Biochemist: The target is a DUF2202 domain-containing protein from Gemmatimonadota, and the starting design is a 65-residue minibinder.

Target sequence: MACGADEGPVAPTVTDTELAGILLAAIQDEYHAEAVYEGVLDDFGQVLPFANIVNAEIRHSTAIARLYENRGWDVPLNEWTPVDVPHFRTIVQACAVGVEGELANIALYDDLLAGVTLPLDVLQVFSTNRAASLEHHLPAFERCSEGVWTSG

Starting design: MTESEAFFAFLFRILMKDYGEEEIARYLARFREDIRRAEEAPTFNERENRLGRIFFRFRSEVLNR

Here is the predicted structure of the unmutated complex.
């Protein structure tokens, strides 16, 4: 039997137009999260977990940018700025919104991963980015959103 | 239907899979003018930025993020 890798993915294979839309959705979500977290750092200084997670969002968008480059596609720049995004009165409020944002990011990756058969490089980047959000960012924001009492 | 309308139609079907066809069509229609303006952008980066903003308005207004 020949290798079964080219037989029957569960979901249909994407066209280039569809993949471009999928990559846009993913990179814009990471770019937006970066801007939100930079806004928190602008307002409150280098507070955790925002100082660490903003760097992770940059790594996430950089990984997605490589998927564009692998295809010879131009990479959109991050045009979100802290002026464009919500600001918060307290770190606890910001962390609660971080929880919501990370849940939305995880859900976006879940929807994109389930909707079509993705090229292997895209699948690997999306799965890795989703895992970071689920396993690291979300718990950190959850602790922060509850932990104002423990730090104060 | 433009190329950008086609990929938003695809994305909306993935993200709104629990919605009916008429609901998806209504949301596509809501953003149609903005999508057309994005395609008129003078540069690739400006076009992609406009499309990204449309995507976020959609998530904010429809999916409640």
């Amino acid at each position: 039997m020949a290798c079964g890798a080219d037989e029957g993915p569960v979901a249909p294979t994407v066209t280039d137009t569809e993949l471009a839309g999928i990559l846009l959705a993913a990179i814009q979500d990471e770019y937006h999260a970066e801007a939100v977290y930079e806004g928190v750092l602008d307002d409150f200084g280098q507070v955790l977990p925002f100082a660490n997670i903003v760097n992770a969002e940059i790594r996430h968008s950089t990984a997605i940018a490589r998927l564009y480059e692998n295809r010879g596609w131009d990479v959109p720049l991050n045009e979100w700025t802290p002026v464009d995004v919500p600001h918060f009165r307290t770190i606890v409020q910001a962390c609660a919104v971080g929880v919501e944002g990370e849940l939305a990011n995880i859900a976006l990756y879940d929807d994109l991963l389930a909707g079509v058969t993705l090229p292997l490089d895209v699948l690997q980047v999306f799965s890795t980015n989703r895992a970071a959000s689920l396993e690291h960012h979300l718990p950190a924001f959850e602790r922060c959103s509850e932990g104002v009492w423990t730090s104060g | 239907m433009t190329e950008s309308e086609a990929f938003f139609a695809f994305l909306f079907r993935i993200l709104m899979k629990d919605y009916g066809e008429e609901e998806i069509a209504r949301y596509l229609a809501r953003f149609r003018e903005d999508i057309r303006r994005a395609e008129e952008a003078p540069t690739f980066n400006e076009r992609e930025n406009r499309l990204g903003r449309i995507f976020f308005r959609f998530r904010s207004e429809v999916l409640n993020r």

How does the binder sit?

Structural biologist: The structures and binding changes are all computed for each variant, not measured. The binder uses its first and third helices. On the first, F7, F10 and L11 cover a largely nonpolar patch around the target's G21, I22, L24 and A25. On the third, F44 rests on the target loop D74 to P76, F55 meets A25 and L108, and F56 meets H32 and W80. Binder R53 and R59 form salt bridges with target D84 and D29.

Biochemist: What does the binder swap L11F do?

Structural biologist: It is predicted to bind worse. Leucine touches the target's G21, I22 and A25, while phenylalanine keeps only A25. Binder F7 also loses L24, and F44 loses V75. The rigid ring may fit poorly against this helix.

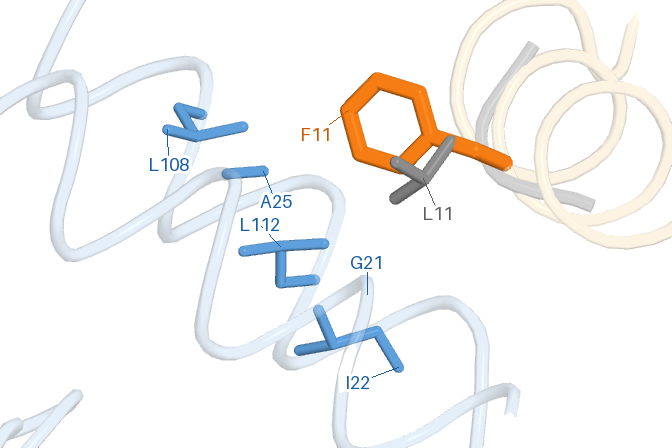
L11F near target G21, I22 and A25, with the old side chain gray, the new one orange and target residues blue. Here and below, any dashes link polar atoms that lie close in one sampled model; the text goes by what most predictions agree on, which may be fewer bonds.

Biochemist: And F44N?

Structural biologist: The modelled interaction gets weaker. Phenylalanine lies across the target's D74, V75 and P76, but asparagine only grazes D74. A small polar group probably cannot replace a ring against valine and proline.

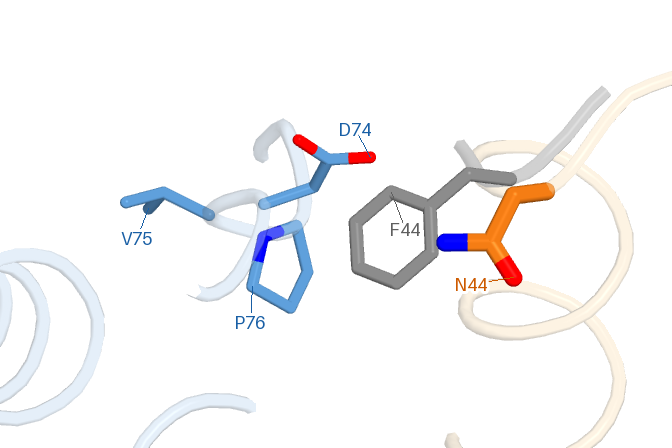
F44N beside target D74, V75 and P76.

Biochemist: What about F7L, L11F and F56Y together?

Structural biologist: They are predicted to be deleterious. Binder L7 keeps target G21 but loses L24. F11 retains leucine's contacts this time, and Y56 stays against H32 and W80, adding a hydrogen bond to H32. L11F is a suspect from its showing alone, but the effects cannot be separated.

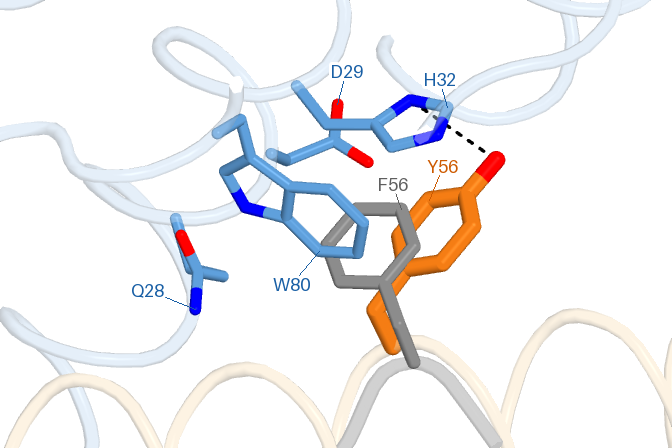
F56Y with target H32 and W80.

Biochemist: How do K17R, N45Y and N49H fare?

Structural biologist: This design is predicted to bind better and becomes the current lead. Binder K17 has no steady partner, whereas arginine forms a salt bridge with target D111. Y45 stays against L77 but gives up asparagine's hydrogen bonds to the L77 backbone and E79. H49 keeps E79 and adds W80. The new charge pair and ring contact may both help, though no swap is isolated.

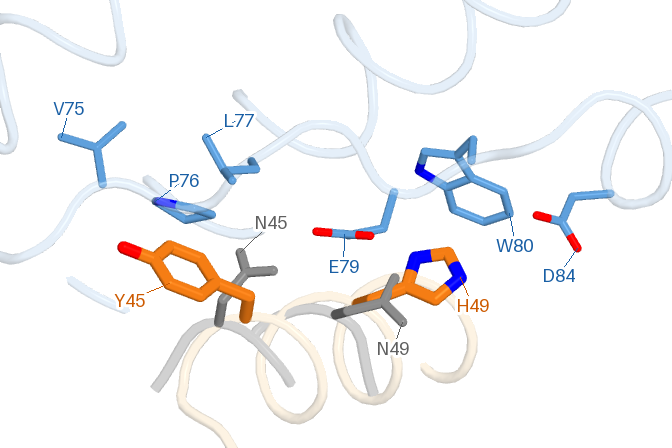
N45Y and N49H near target L77, E79 and W80.

Biochemist: On that lead, what does A6E do?

Structural biologist: It is predicted to diminish binding sharply. Both alanine and glutamate merely brush the target's T17, so the contacts don't explain it. Added negative charge near an acidic target is one possibility.

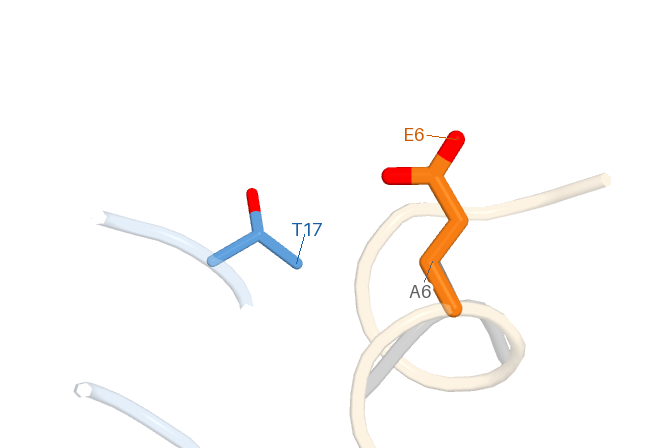
A6E next to target T17.

Biochemist: What about L11K, F44L and F56Y?

Structural biologist: The design is predicted to bind far worse, and it has no reliable placement on the target. In the lead, L11 sits against target G21 and A25, where lysine's charge would probably be costly. The swaps also remove the F44 ring and alter F56 beside H32 and W80, so the blame may be shared.

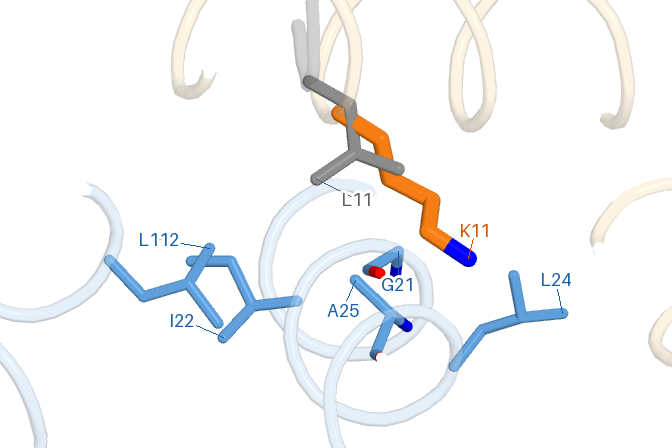
L11K near target G21 and A25, with the variant laid onto the earlier design's pose.

Biochemist: And F44V, F56L and R59Q?

Structural biologist: The modelled interaction gets much weaker, leaving the binder's position uncertain. The lead has rings against target P76 and W80, and its R59 bonds to D29 and the A104 backbone. Removing both rings and that charge together may be too much.

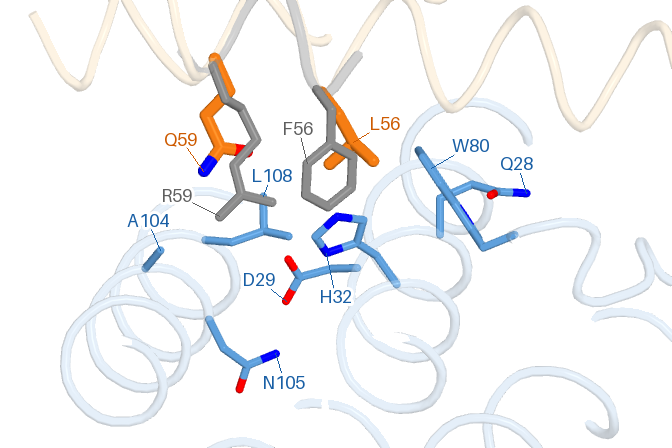
F56L and R59Q near target D29, H32, W80 and A104, with the variant laid onto the earlier design's pose.

Biochemist: What happens with F7V, F44Y and F55M?

Structural biologist: They are predicted to be very harmful, and no dependable pose emerges. The lead's phenylalanines cover the target's G21 patch, its P76 loop, and A25 with L108, respectively. Valine is shorter, tyrosine more polar and methionine more flexible, but which difference matters is unknown.

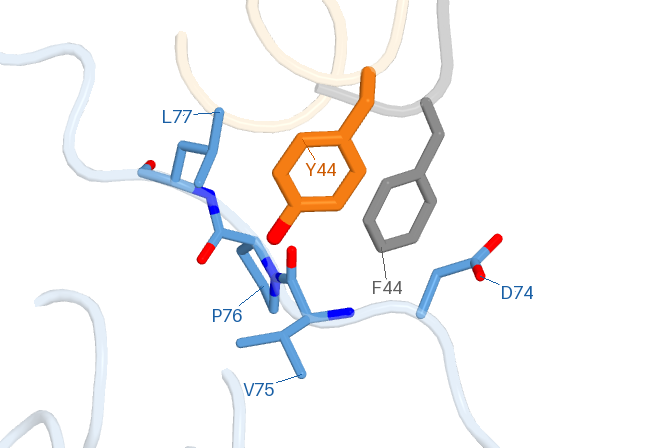
F44Y by target D74, V75 and P76, with the variant laid onto the earlier design's pose.

Biochemist: How about L51V, R53K and F56I?

Structural biologist: This design is predicted to bind much worse, although most contacts survive. V51 still meets target L24, and K53 keeps W80 and the D84 salt bridge. I56 holds H32 and W80 but loses Q28 and D29. Valine and isoleucine suit helices less well than leucine, which might contribute, but the contacts hardly explain so large a drop.

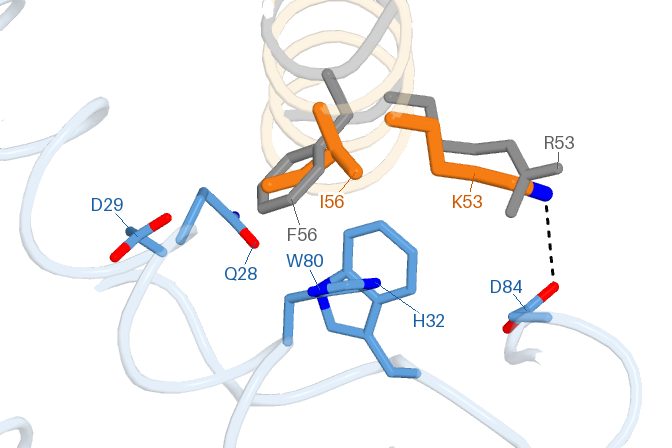
F56I and R53K with target Q28, D29, H32, W80 and D84.

Biochemist: What do F44D, R53E and F55Y do?

Structural biologist: They are predicted to be strongly deleterious. Binder D44 trades the ring's loop contacts for a negative charge near target D74. E53 loses the D84 salt bridge and scarcely reaches W80. Y55 keeps A25 and L108 and adds a hydrogen bond to D29. Acids facing an acidic surface are the likeliest problem.

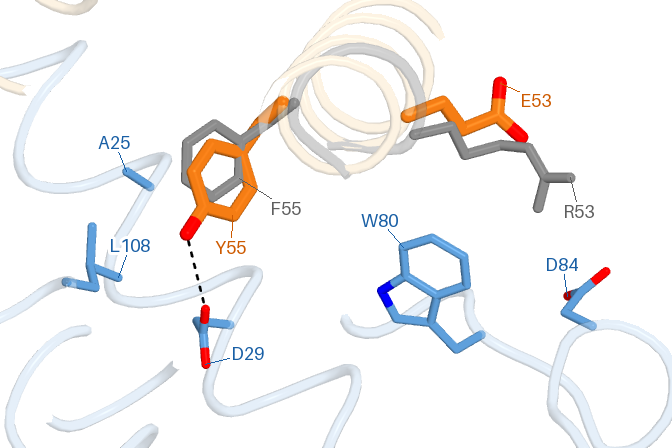
F55Y and R53E near target A25, D29, W80, D84 and L108.

Biochemist: And Y45K alone?

Structural biologist: The modelled interaction becomes far weaker. Lysine still touches target L77, as tyrosine does, but neighboring binder F44 loses V75 and P76. Position 45 may influence how that ring sits, and positive charge is evidently no general remedy on this target.

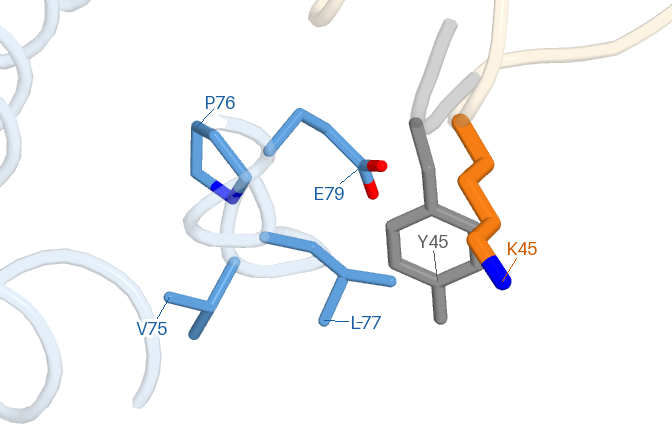
Y45K beside target V75, P76, L77 and E79.

Biochemist: What about E48R, R59Y and R65Y?

Structural biologist: The design is predicted to bind far worse, without a trustworthy pose. In the lead, E48 touches target P76, while R59 and R65 pair with D29 and D111. Tyrosine cannot form those salt bridges, though the charge reversal at 48 could matter too.

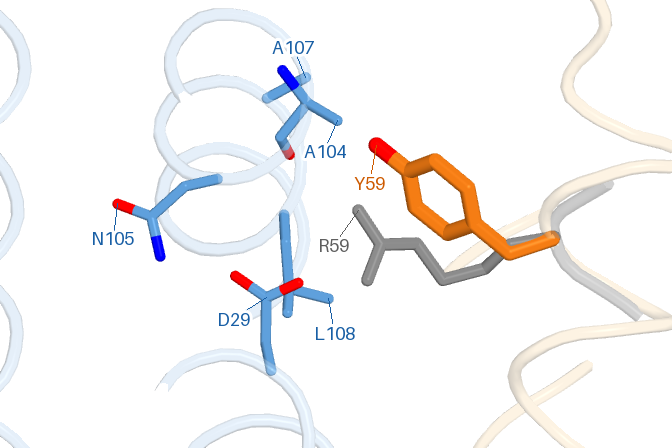
R59Y near target D29, A104 and L108, with the variant laid onto the earlier design's pose.

Biochemist: How do L15F, R59H and L63R fare?

Structural biologist: They are predicted to boost binding, and this design becomes the current lead. Binder L15 touches only target D111, whereas F15 also reaches L108 and L112. H59 gives up the D29 salt bridge and the A104 backbone bond, resting instead against A104 and L108. R63 meets A104, where leucine has no steady contact. Binder R65 loses its D111 salt bridge, so broader coverage of this nonpolar helix face seems to outweigh the lost charge pairs.

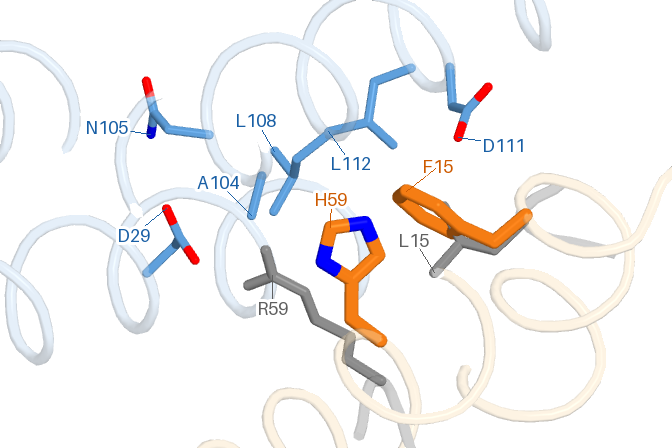
L15F and R59H with target D29, A104, L108, D111 and L112.

Biochemist: With those in place, what does F7M do?

Structural biologist: It is predicted to be beneficial, so it joins the current lead. Phenylalanine touches target T17 and G21, methionine only G21, and binder L11 loses I22. Those losses don't explain a gain. Perhaps a flexible side chain settles more comfortably over glycine.

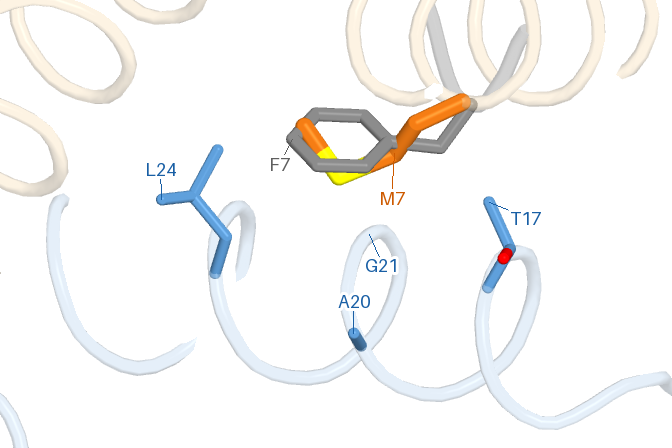
F7M near target T17, G21 and L24.

Biochemist: What about E3T, F15Y and R53A?

Structural biologist: The modelled interaction weakens greatly, and the binder cannot be placed with confidence. In the lead, E3 hydrogen-bonds to target T17, F15 lies against L108, D111 and L112, and R53 engages W80 and D84. Alanine cannot supply that salt bridge, and a hydroxyl may be unwelcome among leucines, but neither is tested alone.

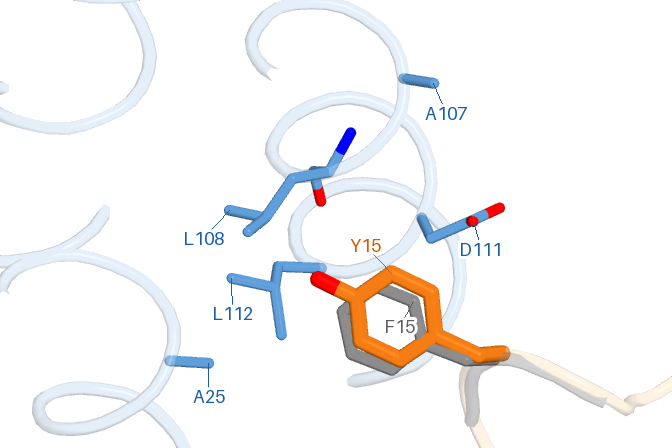
F15Y by target L108, D111 and L112, with the variant laid onto the earlier design's pose.

Biochemist: And F10A, Y45N and F56L?

Structural biologist: Together they are predicted to be neutral, so the lead stays as it is. A10 keeps target E18 but loses I22 and V116. N45 retains L77 and regains the hydrogen bond to its backbone, while L56 keeps H32 and W80 and adds D29. Binder M7 picks up T17 and L24, and L11 picks up I22, which may compensate. These three rings appear replaceable, at least in this combination.

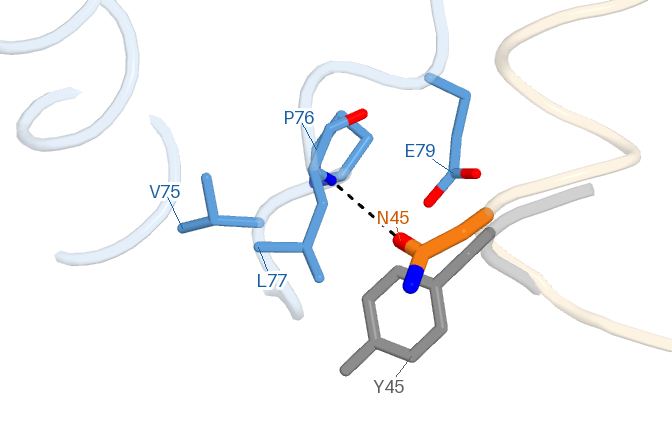
Y45N beside target L77 and E79.

Biochemist: What do E3R, F15R and E48K do?

Structural biologist: They are predicted to diminish binding severely, and the pose is unresolved. The lead's E3 and E48 contact target T17 and P76, and both swaps reverse their charge. Arginine at 15 would bring a charge toward L108 and L112, which may cost more than nearby D111 could repay.

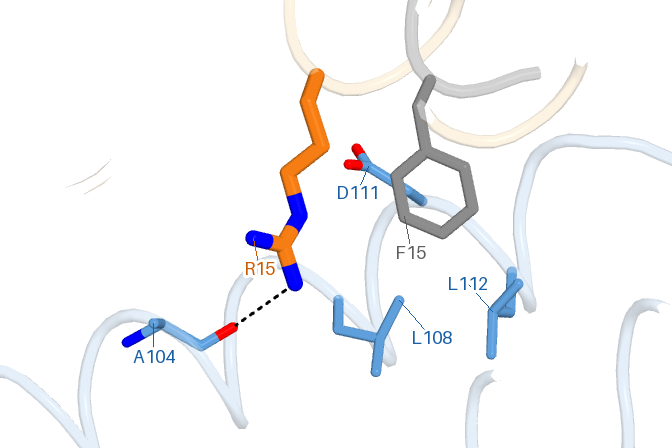
F15R near target L108, D111 and L112.

Biochemist: How about I14V, Y45W and R63D?

Structural biologist: This design is predicted to bind much worse, with no convincing placement. The swaps shorten the binder residue touching target D111, L112 and V116, enlarge the ring beside L77, and put an acid where arginine meets A104 and A107. Any of them could be responsible.

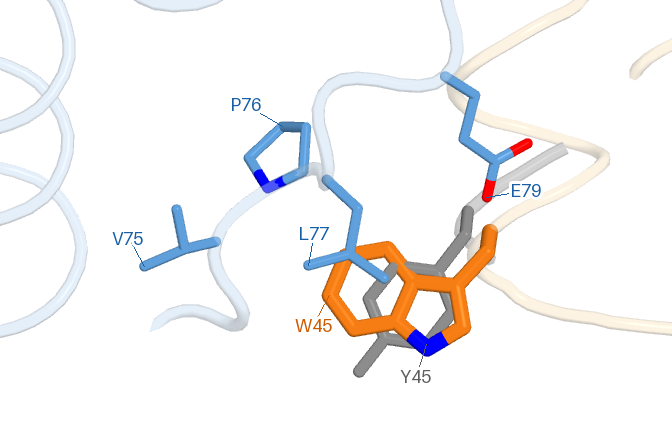
Y45W by target P76, L77 and E79, with the variant laid onto the earlier design's pose.

Biochemist: And F44H, G52I and R53V?

Structural biologist: They are predicted to be highly harmful. H44 and V53 make no lasting contact, forfeiting the target's P76 loop, W80 and D84. Binder G52 only skims L24, Q28 and W80, while isoleucine presses against Q28. Binder E48, H49 and L51 lose contacts too, so the added bulk may push their helix away.

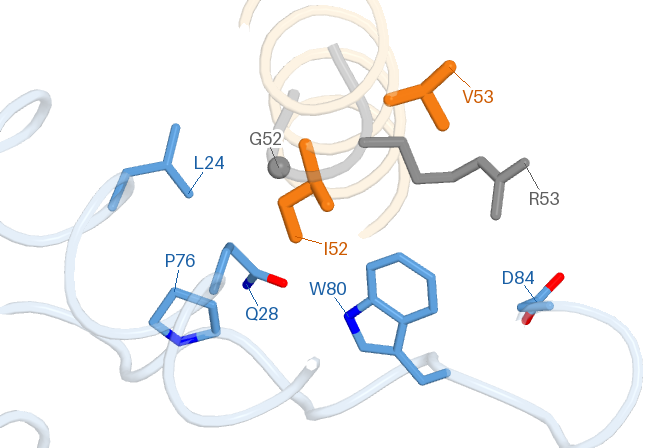
G52I and R53V near target L24, Q28, W80 and D84.

Biochemist: Which design comes out best overall?

Structural biologist: The one carrying F7M, L15F, K17R, N45Y, N49H, R59H and L63R. It is predicted to bind far better than the start, with a confidently modelled interface.

Final design: MTESEAMFAFLFRIFMRDYGEEEIARYLARFREDIRRAEEAPTFYEREHRLGRIFFRFHSEVRNR

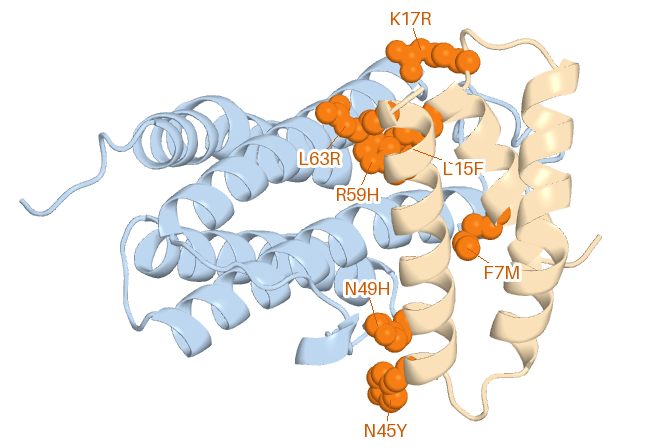
The whole final complex, with the target pale blue, the binder pale orange and side chains that differ from the start shown as orange spheres.

Biochemist: So what does this target want from a binder?

Structural biologist: The predictions favor nonpolar coverage of its helices, with charges in particular places. Single swaps give the clearest evidence. Methionine is preferred to phenylalanine at binder position 7, and leucine to phenylalanine at 11, both over target G21. Phenylalanine suits 44, against the P76 loop, and every design replacing it is predicted to bind worse. At 45, tyrosine is favored over lysine, while asparagine is tolerated in combination.

Grouped swaps and contacts point, less firmly, to F15 against target L108 and L112, H59 and R63 near A104, H49 by W80, and F55 against A25 and L108. They also favor binder arginines at 17 and 53, facing D111 and D84. Position 56 seems to accept phenylalanine or leucine.

The predictions disfavor glutamate at 6 and, more tentatively, acids facing target D74 or D84, charges at the nonpolar positions 11 and 15, and bulk at 52.